Nanobody substitutions against a Thermovirga ArsR-family transcriptional regulator

Target, the ArsR-family regulator from Thermovirga: MICYNDNKNYERKVEILKAMAHPVRLAILEKLRAGDMCACVIADMFESDRTTVSKHLAILKKAGLVDDIKEGRNIIYHLKMPCILDVMPCIEKVINQERERKCCSSGSE

Starting nanobody (VHH): QVQLQESGGGLVQAGGSLRLSCAASGSISSKDIMGWYRQAPGKQREFVAISYKDYRYYAGSVKGRFTISRDNAKNTVYLQMNSLEPEDTAVYYCNVYKDPPLYWGQGTQVTVSA

Predicted complex (target, then binder):
């Protein structure tokens, strides 16, 4: 039996979106757009302990959003699909429209 | 708002060296992430190097040949490129991540001839 569409993949889509749905995890993804880095560097940026950051990275890795690259004794994290963040400008437009709803209450697209 | 100006690109023969500079128009601290990416014709933009405080990391294809450095007093990041190969031919972009946004320069062309 040939199927041109995957079976229902909404569960998988939701799993990925749920992994992103946290302020710290969104910020981690955005920082990894700047380049690959270890958990220690990420933890330093958040002024958070490495264990807390590692738990967030594990969630992102399980969802397939980040990869770990072994370089000697260090584990370097890599954002696998930077395009996943292309939705952020659209989300920002929604947020801006809410702030400016007076200006956009009539006729704006 | 940060504007980035790359310089130092040009034509060089294989085995040669170039030093790229990227000056930022705004204040840059050691807590800002600065880095280099490159894009060859018909290819996606690819990671080259990153600097954050004392942390530096390089793509495998350039490790040992390229060195990123920064002068925070001058709001400038550098990329020393040694042992250049024709495969290093690309437009080189610097970036700065300032929690957010991520700012990009307009790029500087590096051409390595055989």
């Amino acid at each position: 039996m040939i199927c041109y569409n995957d079976n229902k993949n909404y569960e998988r889509k939701v799993e990925i979106l749920k992994a992103m749905a946290h302020p710290v995890r969104l910020a981690i993804l955005e920082k990894l757009r700047a380049g690959d880095m270890c958990a220690c560097v990420i933890a330093d940026m958040f002024e958070s302990d490495r264990t807390t950051v590692s738990k967030h990275l594990a969630i992102l890795k399980k969802a397939g959003l980040v990869d770990d690259i072994k370089e000697g004794r260090n584990i370097i994290y890599h954002l696998k699909m930077p395009c996943i963040l292309d939705v952020m400008p659209c989300i920002e437009k929604v947020i801006n429209q809410e702030r400016e709803r007076k200006c956009c209450s009539s006729g704006s697209e | 708002q940060v504007q980035l100006q790359e310089s130092g690109g040009g034509l060089v023969q294989a085995g040669g060296s170039l030093r790229l500079s990227c000056a930022a128009s705004g204040s840059i601290s050691s807590k800002d992430i600065m880095g280099w990416y490159r894009q060859a014709p018909g290819k996606q933009r690819e990671f080259v190097a990153i600097s954050y405080k004392d942390y530096r990391y390089y793509a495998g294809s350039v490790k040992g040949r390229f060195t990123i450095s920064r002068d925070n007093a001058k709001n400038t990041v550098y990329l020393q490129m040694n042992s250049l190969e024709p495969e290093d031919t690309a437009v080189y972009y610097c970036n700065v991540y300032k929690d957010p946004p991520l700012y990009w320069g307009q790029g500087t062309q590096v051409t390595v001839s055989a």

The site comprised the target's helical residues Glu30 to Ala34, Val41, Asp44 and Met45, the loop from Gly35 to Cys38, and strand residues Glu71 and Ile76. Numbering is sequential along each chain, not an antibody scheme. All structures were modelled, and every statement about binding reflects a computed assessment of the interface, not a measurement. Each candidate was made from the current lead, initially the starting nanobody, and compared with it.

The first candidate was Y97D, in CDR3, where Tyr97 lay against target Glu30 and Lys31. Predicted binding was much weaker. No reliable complex emerged, so the cause was unclear, although aspartate offers far less packing surface than tyrosine.

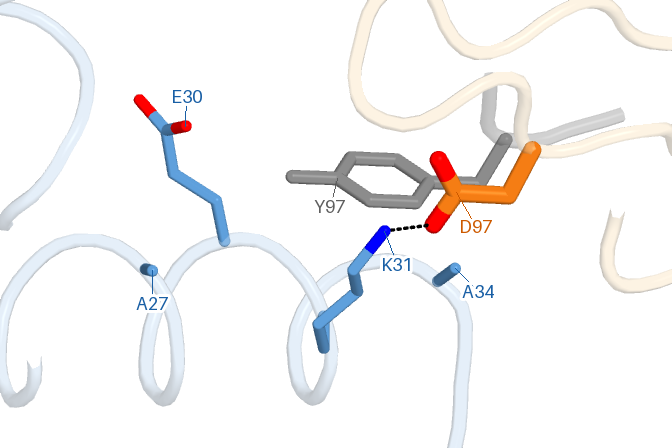
Y97D, with the old side chain in gray, the new one in orange, and target Ala27, Glu30, Lys31 and Ala34 in blue. Throughout, dashed lines are the polar contacts of just the one model drawn; the text follows the consensus of the predictions, so the two can differ.

Y52F+Y97S changed the same tyrosine along with Tyr52 in CDR2, which rested on target Val41, Asp44 and Met45 and hydrogen-bonded to Asp44. The pair scored below the current lead. Its placement was uncertain, leaving the loss of a hydroxyl and the loss of a ring impossible to separate.

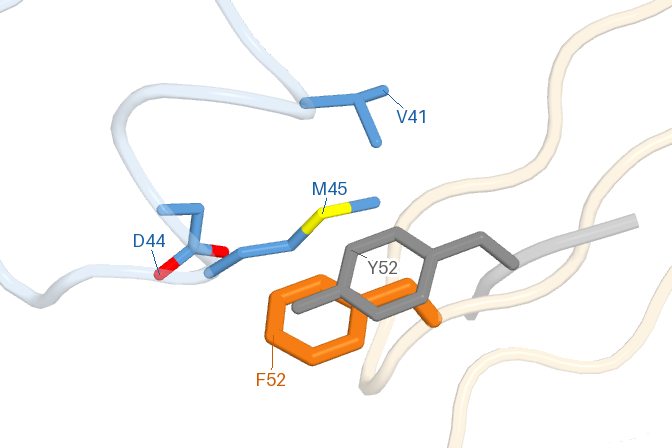
Y52F beside target Val41, Asp44 and Met45.

Y57Q replaced a CDR2 tyrosine that contacted target Asp36, Glu71 and Ile76, with a hydrogen bond to Glu71. It was predicted to improve binding greatly and became the current lead. Gln57 kept that bond and the Ile76 contact. Nearby, the nanobody's Ile50 reached target Ala34, and its Tyr55 gained packing and a backbone hydrogen bond with target Cys38. The slimmer, flexible amide probably let CDR2 settle better against the target loop.

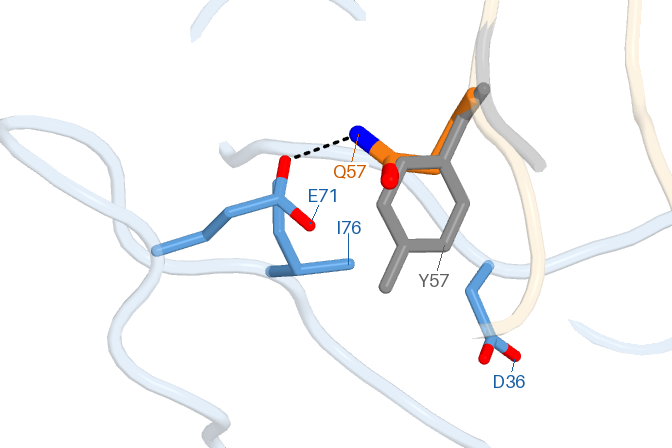
Y57Q with target Asp36, Glu71 and Ile76.

Y97D was then tried on the new lead, whose Tyr97 covered target Glu30, Lys31 and Ala34. The calculation strongly disfavored it. Asp97 formed a salt bridge with Lys31 and still touched Ala34, but the Glu30 contact disappeared, as did that between nanobody Ile50 and target Ala34. In this setting, the charge pair apparently did not make up for the lost packing.

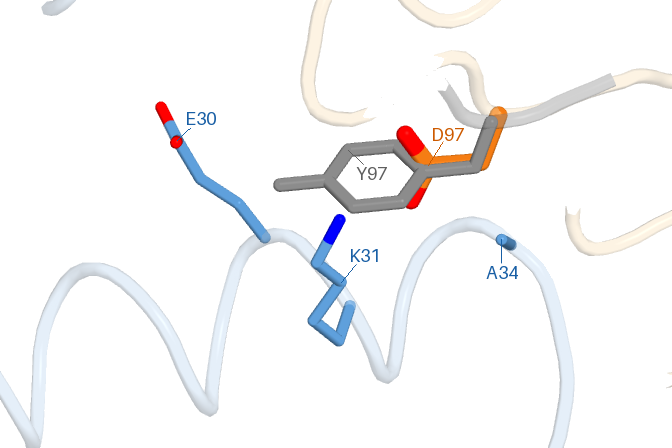
Y97D on the Gln57 background, with target Glu30, Lys31 and Ala34.

Y55L altered the CDR2 tyrosine that lay on target Met37, Cys38 and Val41 and bonded to the Cys38 backbone. The substitution was predicted to be highly deleterious. The model gave no dependable pose, but leucine has neither a flat ring nor a hydroxyl, suggesting that hydrophobicity alone was insufficient here.

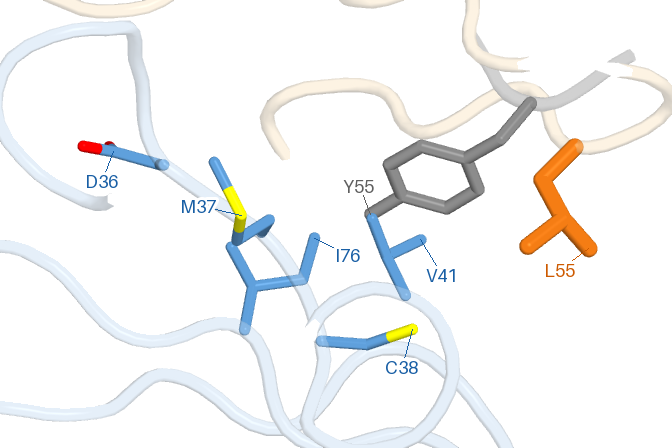
Y55L near target Met37, Cys38 and Val41.

I50L+Y97D combined substitutions at Ile50, which contacted target Ala34 and Gly35, and Tyr97, over target Glu30, Lys31 and Ala34. This candidate scored far below the current lead. Leu50 met target Met37 instead, Asp97 paired with Lys31, and framework Tyr37 lost its hydrogen bond to the target's Arg33 backbone. Other contacts moved too, suggesting a shifted nanobody. Since Y97D alone had fared poorly, this said little about leucine.

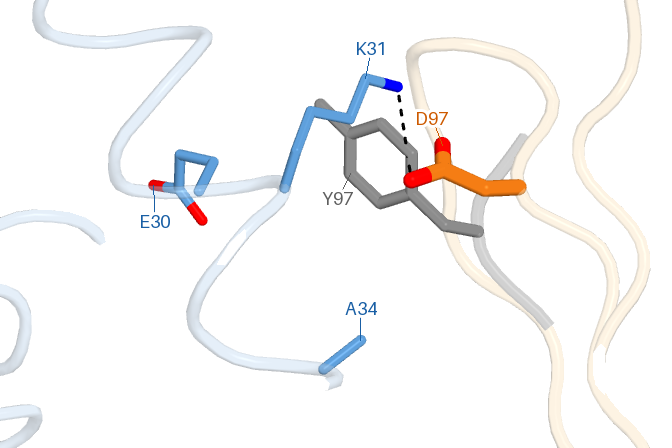
Y97D, from I50L+Y97D, with target Glu30, Lys31 and Ala34.

Y52F alone removed just the hydroxyl from the ring that sat on target Val41, Asp44 and Met45. Predicted binding fell sharply. Phe52 kept that packing but could not hydrogen-bond to Asp44, and nanobody Tyr55 no longer packed against target Cys38. The hydroxyl therefore seemed to anchor CDR2, a natural role for a donor facing a carboxylate.

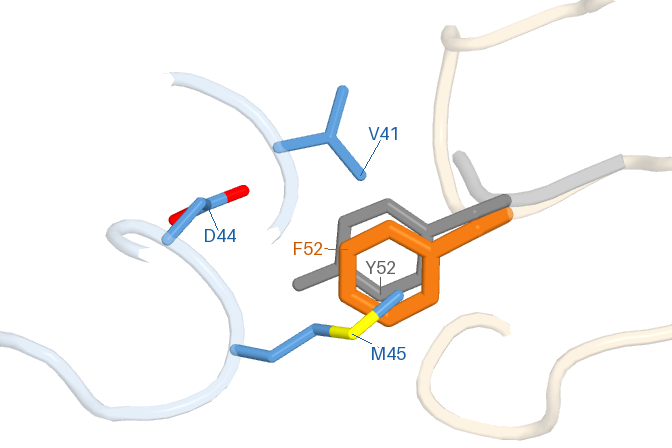
Y52F on the Gln57 background, with target Val41, Asp44 and Met45.

Y55R+L102S replaced Tyr55, on target Met37, Cys38 and Val41, and CDR3's Leu102, on target Arg33 and Ala34. Together they were predicted to impair binding severely. No trustworthy pose was found. Both put polar side chains where nonpolar surface had packed, and either could have been responsible.

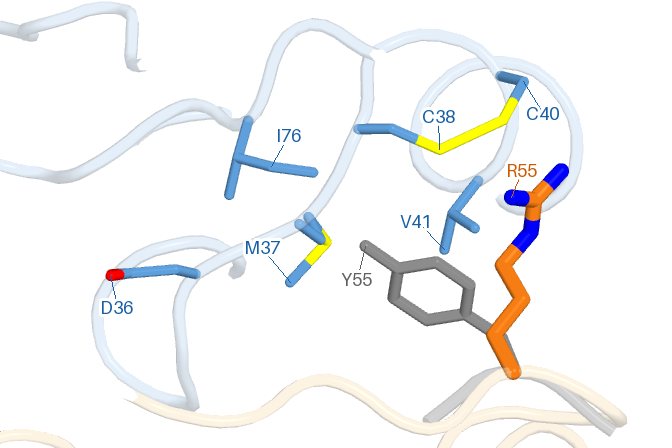
Y55R laid onto the earlier design's pose, with target Met37, Cys38 and Val41.

Y52D+Y55I exchanged the two tyrosines that met at target Val41, one bonded to target Asp44 and the other to the Cys38 backbone. The pair was heavily disfavored by the calculation, and the complex could not be modelled with confidence. Both rings were gone, and Asp52 would plausibly repel the target's Asp44, though neither effect was isolated.

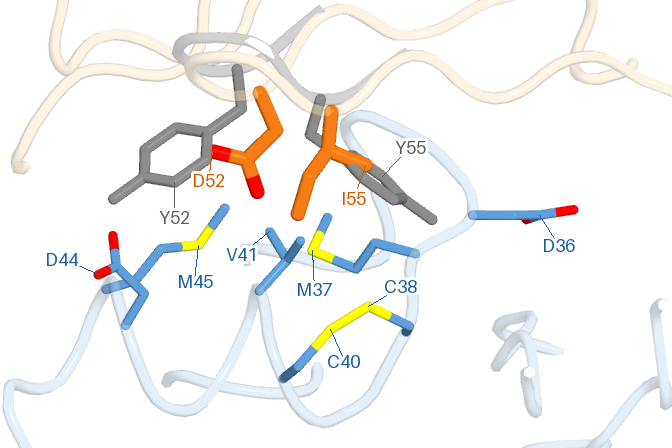
Y52D+Y55I laid onto the earlier design's pose, with target Met37, Cys38, Val41, Asp44 and Met45.

Y52K put a positive charge in place of the tyrosine spanning target Val41, Asp44 and Met45. It scored far below the current lead and lacked a reliable pose. Lysine could in principle pair with Asp44, but nanobody Lys53 already did so in the starting design, and a flexible chain was probably a poor substitute for a ring over Val41 and Met45.

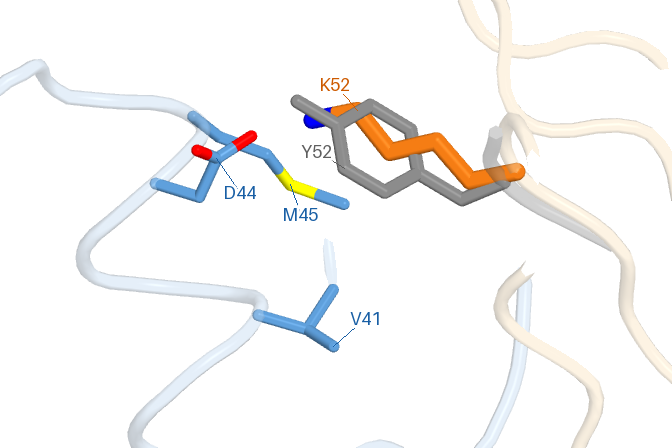
Y52K laid onto the earlier design's pose, with target Val41, Asp44 and Met45.

Y52T+L102V shortened the side chain facing target Val41, Asp44 and Met45, and the one facing target Arg33 and Ala34. Predicted binding was far weaker, again without a convincing pose. Threonine has a hydroxyl but probably lacked the reach to use it as tyrosine did. Valine's share of the effect was unknown.

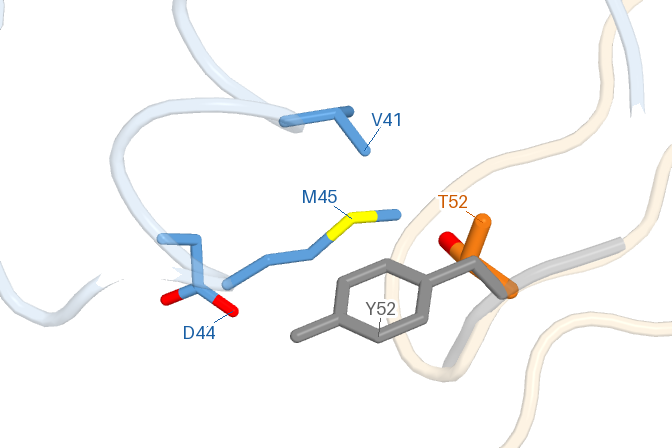
Y52T laid onto the earlier design's pose, with target Val41, Asp44 and Met45.

Y55F+N95I removed two hydrogen bonds to the target backbone, from Tyr55 to Cys38 and from CDR3's Asn95 to Ala34. The combination was predicted to be roughly neutral, and the lead was unchanged. Phe55 stayed on target Met37 and Val41 but left Cys38, while Ile95 packed against Ala34. The ring may have mattered more than the hydroxyl at position 55, or a gain from Ile95 may have hidden a loss.

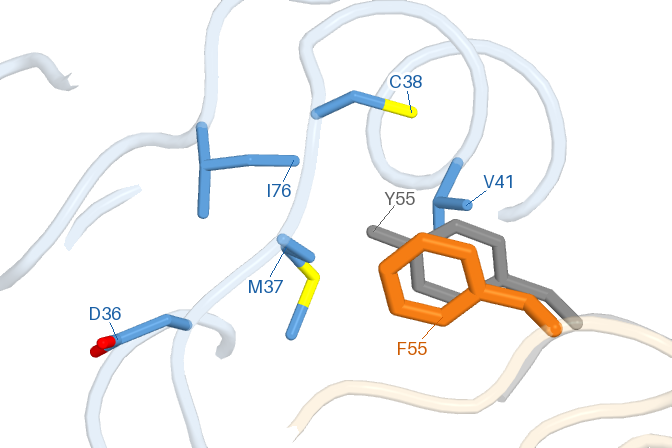
Y55F with target Met37, Cys38 and Val41.

Q57Y+L102F enlarged Gln57, which bonded to target Glu71 and touched Ile76, and Leu102, on target Arg33 and Ala34. The calculation disfavored this by a wide margin. Phe102 kept leucine's partners, and Tyr57 regained its original contacts. Framework Tyr37 added backbone hydrogen bonds, but nanobody Tyr55 lost target Cys38 and Asn95 lost its bond to Ala34. Undoing Y57Q could explain the result without any harm from Phe102.

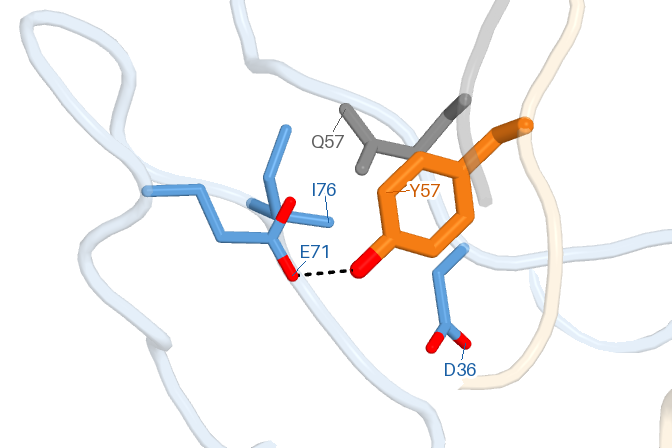
Q57Y with target Asp36, Glu71 and Ile76.

N95V+Y97D replaced Asn95, bonded to the target's Ala34 backbone, together with Tyr97, on target Glu30, Lys31 and Ala34. Predicted binding was stronger, and both substitutions were carried into the current lead. Val95 only grazed Ala34, Asp97 formed its salt bridge with Lys31, and nanobody Ile50 traded target Ala34 for Met37. Y97D alone had been strongly disfavored on the same background, so valine made the difference, although it was never tried with Tyr97. A small nonpolar neighbor may have let the charge pair sit better, but the contacts did not establish this.

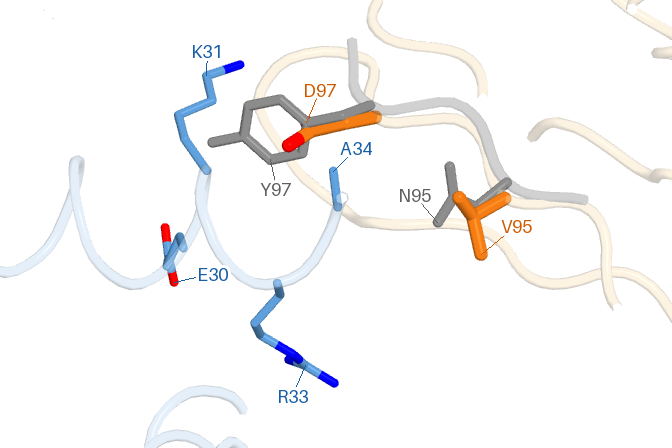
N95V+Y97D with target Glu30, Lys31, Arg33 and Ala34.

I50L+P100S changed Ile50, now on target Gly35 and Met37, and CDR3's Pro100, which had no consistent contact. The pair was predicted to be beneficial and became the current lead. Leu50 retained only Gly35, while Ser100 brushed target Glu30 and Lys31. These contacts did not explain the gain. Removing proline may have relaxed CDR3, or leucine may have fitted better, but neither was tested alone.

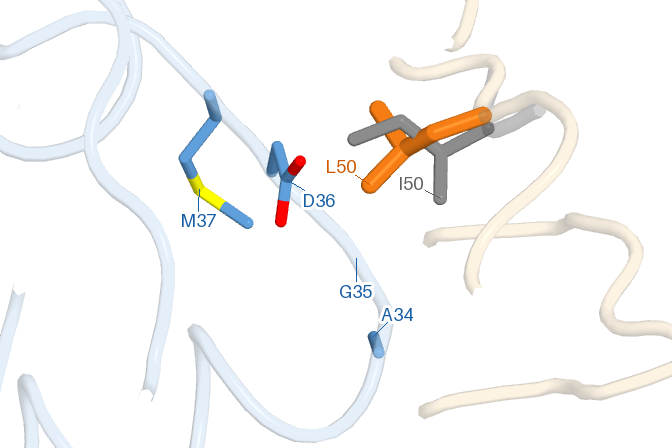
I50L with target Ala34, Gly35, Asp36 and Met37.

L50F put an aromatic ring where Leu50 rested on target Gly35. It was predicted to impair binding greatly. Phe50 also reached target Met37 and Val41, but nanobody Tyr55 lost Met37 and Cys38, including the backbone hydrogen bond, and touched Asp44 instead. Nanobody Gln57 took over bonding to Cys38. The larger ring seemed to crowd Tyr55 out of place, so its added contacts came at a neighbor's expense.

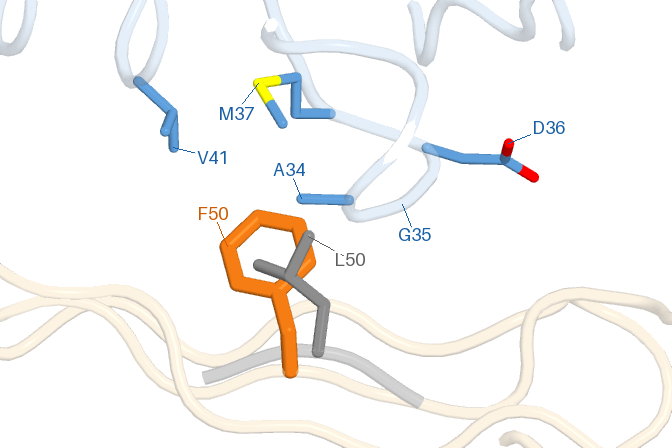
L50F with target Gly35, Met37 and Val41.

The best design overall carried I50L+Y57Q+N95V+Y97D+P100S. It scored far above the starting nanobody, and its interface was predicted with confidence.

Final nanobody: QVQLQESGGGLVQAGGSLRLSCAASGSISSKDIMGWYRQAPGKQREFVALSYKDYRQYAGSVKGRFTISRDNAKNTVYLQMNSLEPEDTAVYYCVVDKDSPLYWGQGTQVTVSA

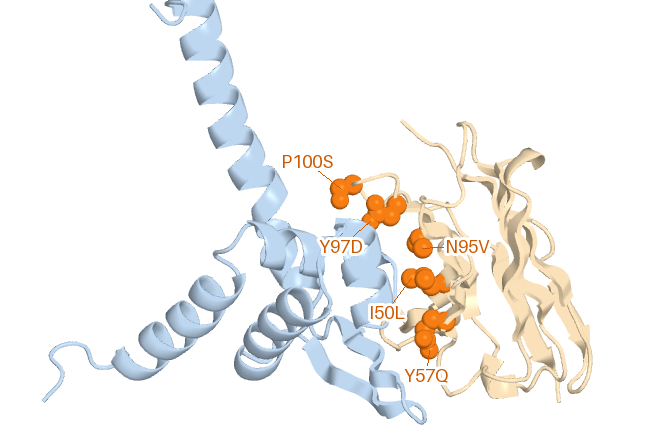
The final complex, with the target in pale blue, the nanobody in pale orange, and side chains that differ from the start as orange spheres.

Against this target, the predictions favored an interface built around CDR2. Position 52 called for tyrosine, with its ring on target Val41 and Met45 and its hydroxyl on Asp44. Position 55 appeared to need an aromatic ring over target Met37 and Val41. Glutamine suited position 57, bonding to target Glu71 with less bulk than tyrosine, and a medium aliphatic side chain suited position 50, over target Gly35. In CDR3, Asp97 facing target Lys31 was favored only alongside Val95.

Other nanobody contacts supported these without being tested individually. Ile33, Tyr37, Phe47 and Leu102 packed along the target's Arg33 to Asp36 stretch, while Lys53 and Lys63 formed salt bridges with target Asp44 and Glu71. The predictions argued against replacing Tyr52, putting a nonaromatic residue at 55, placing bulky rings at 50 or 57, and introducing Asp97 while keeping Asn95.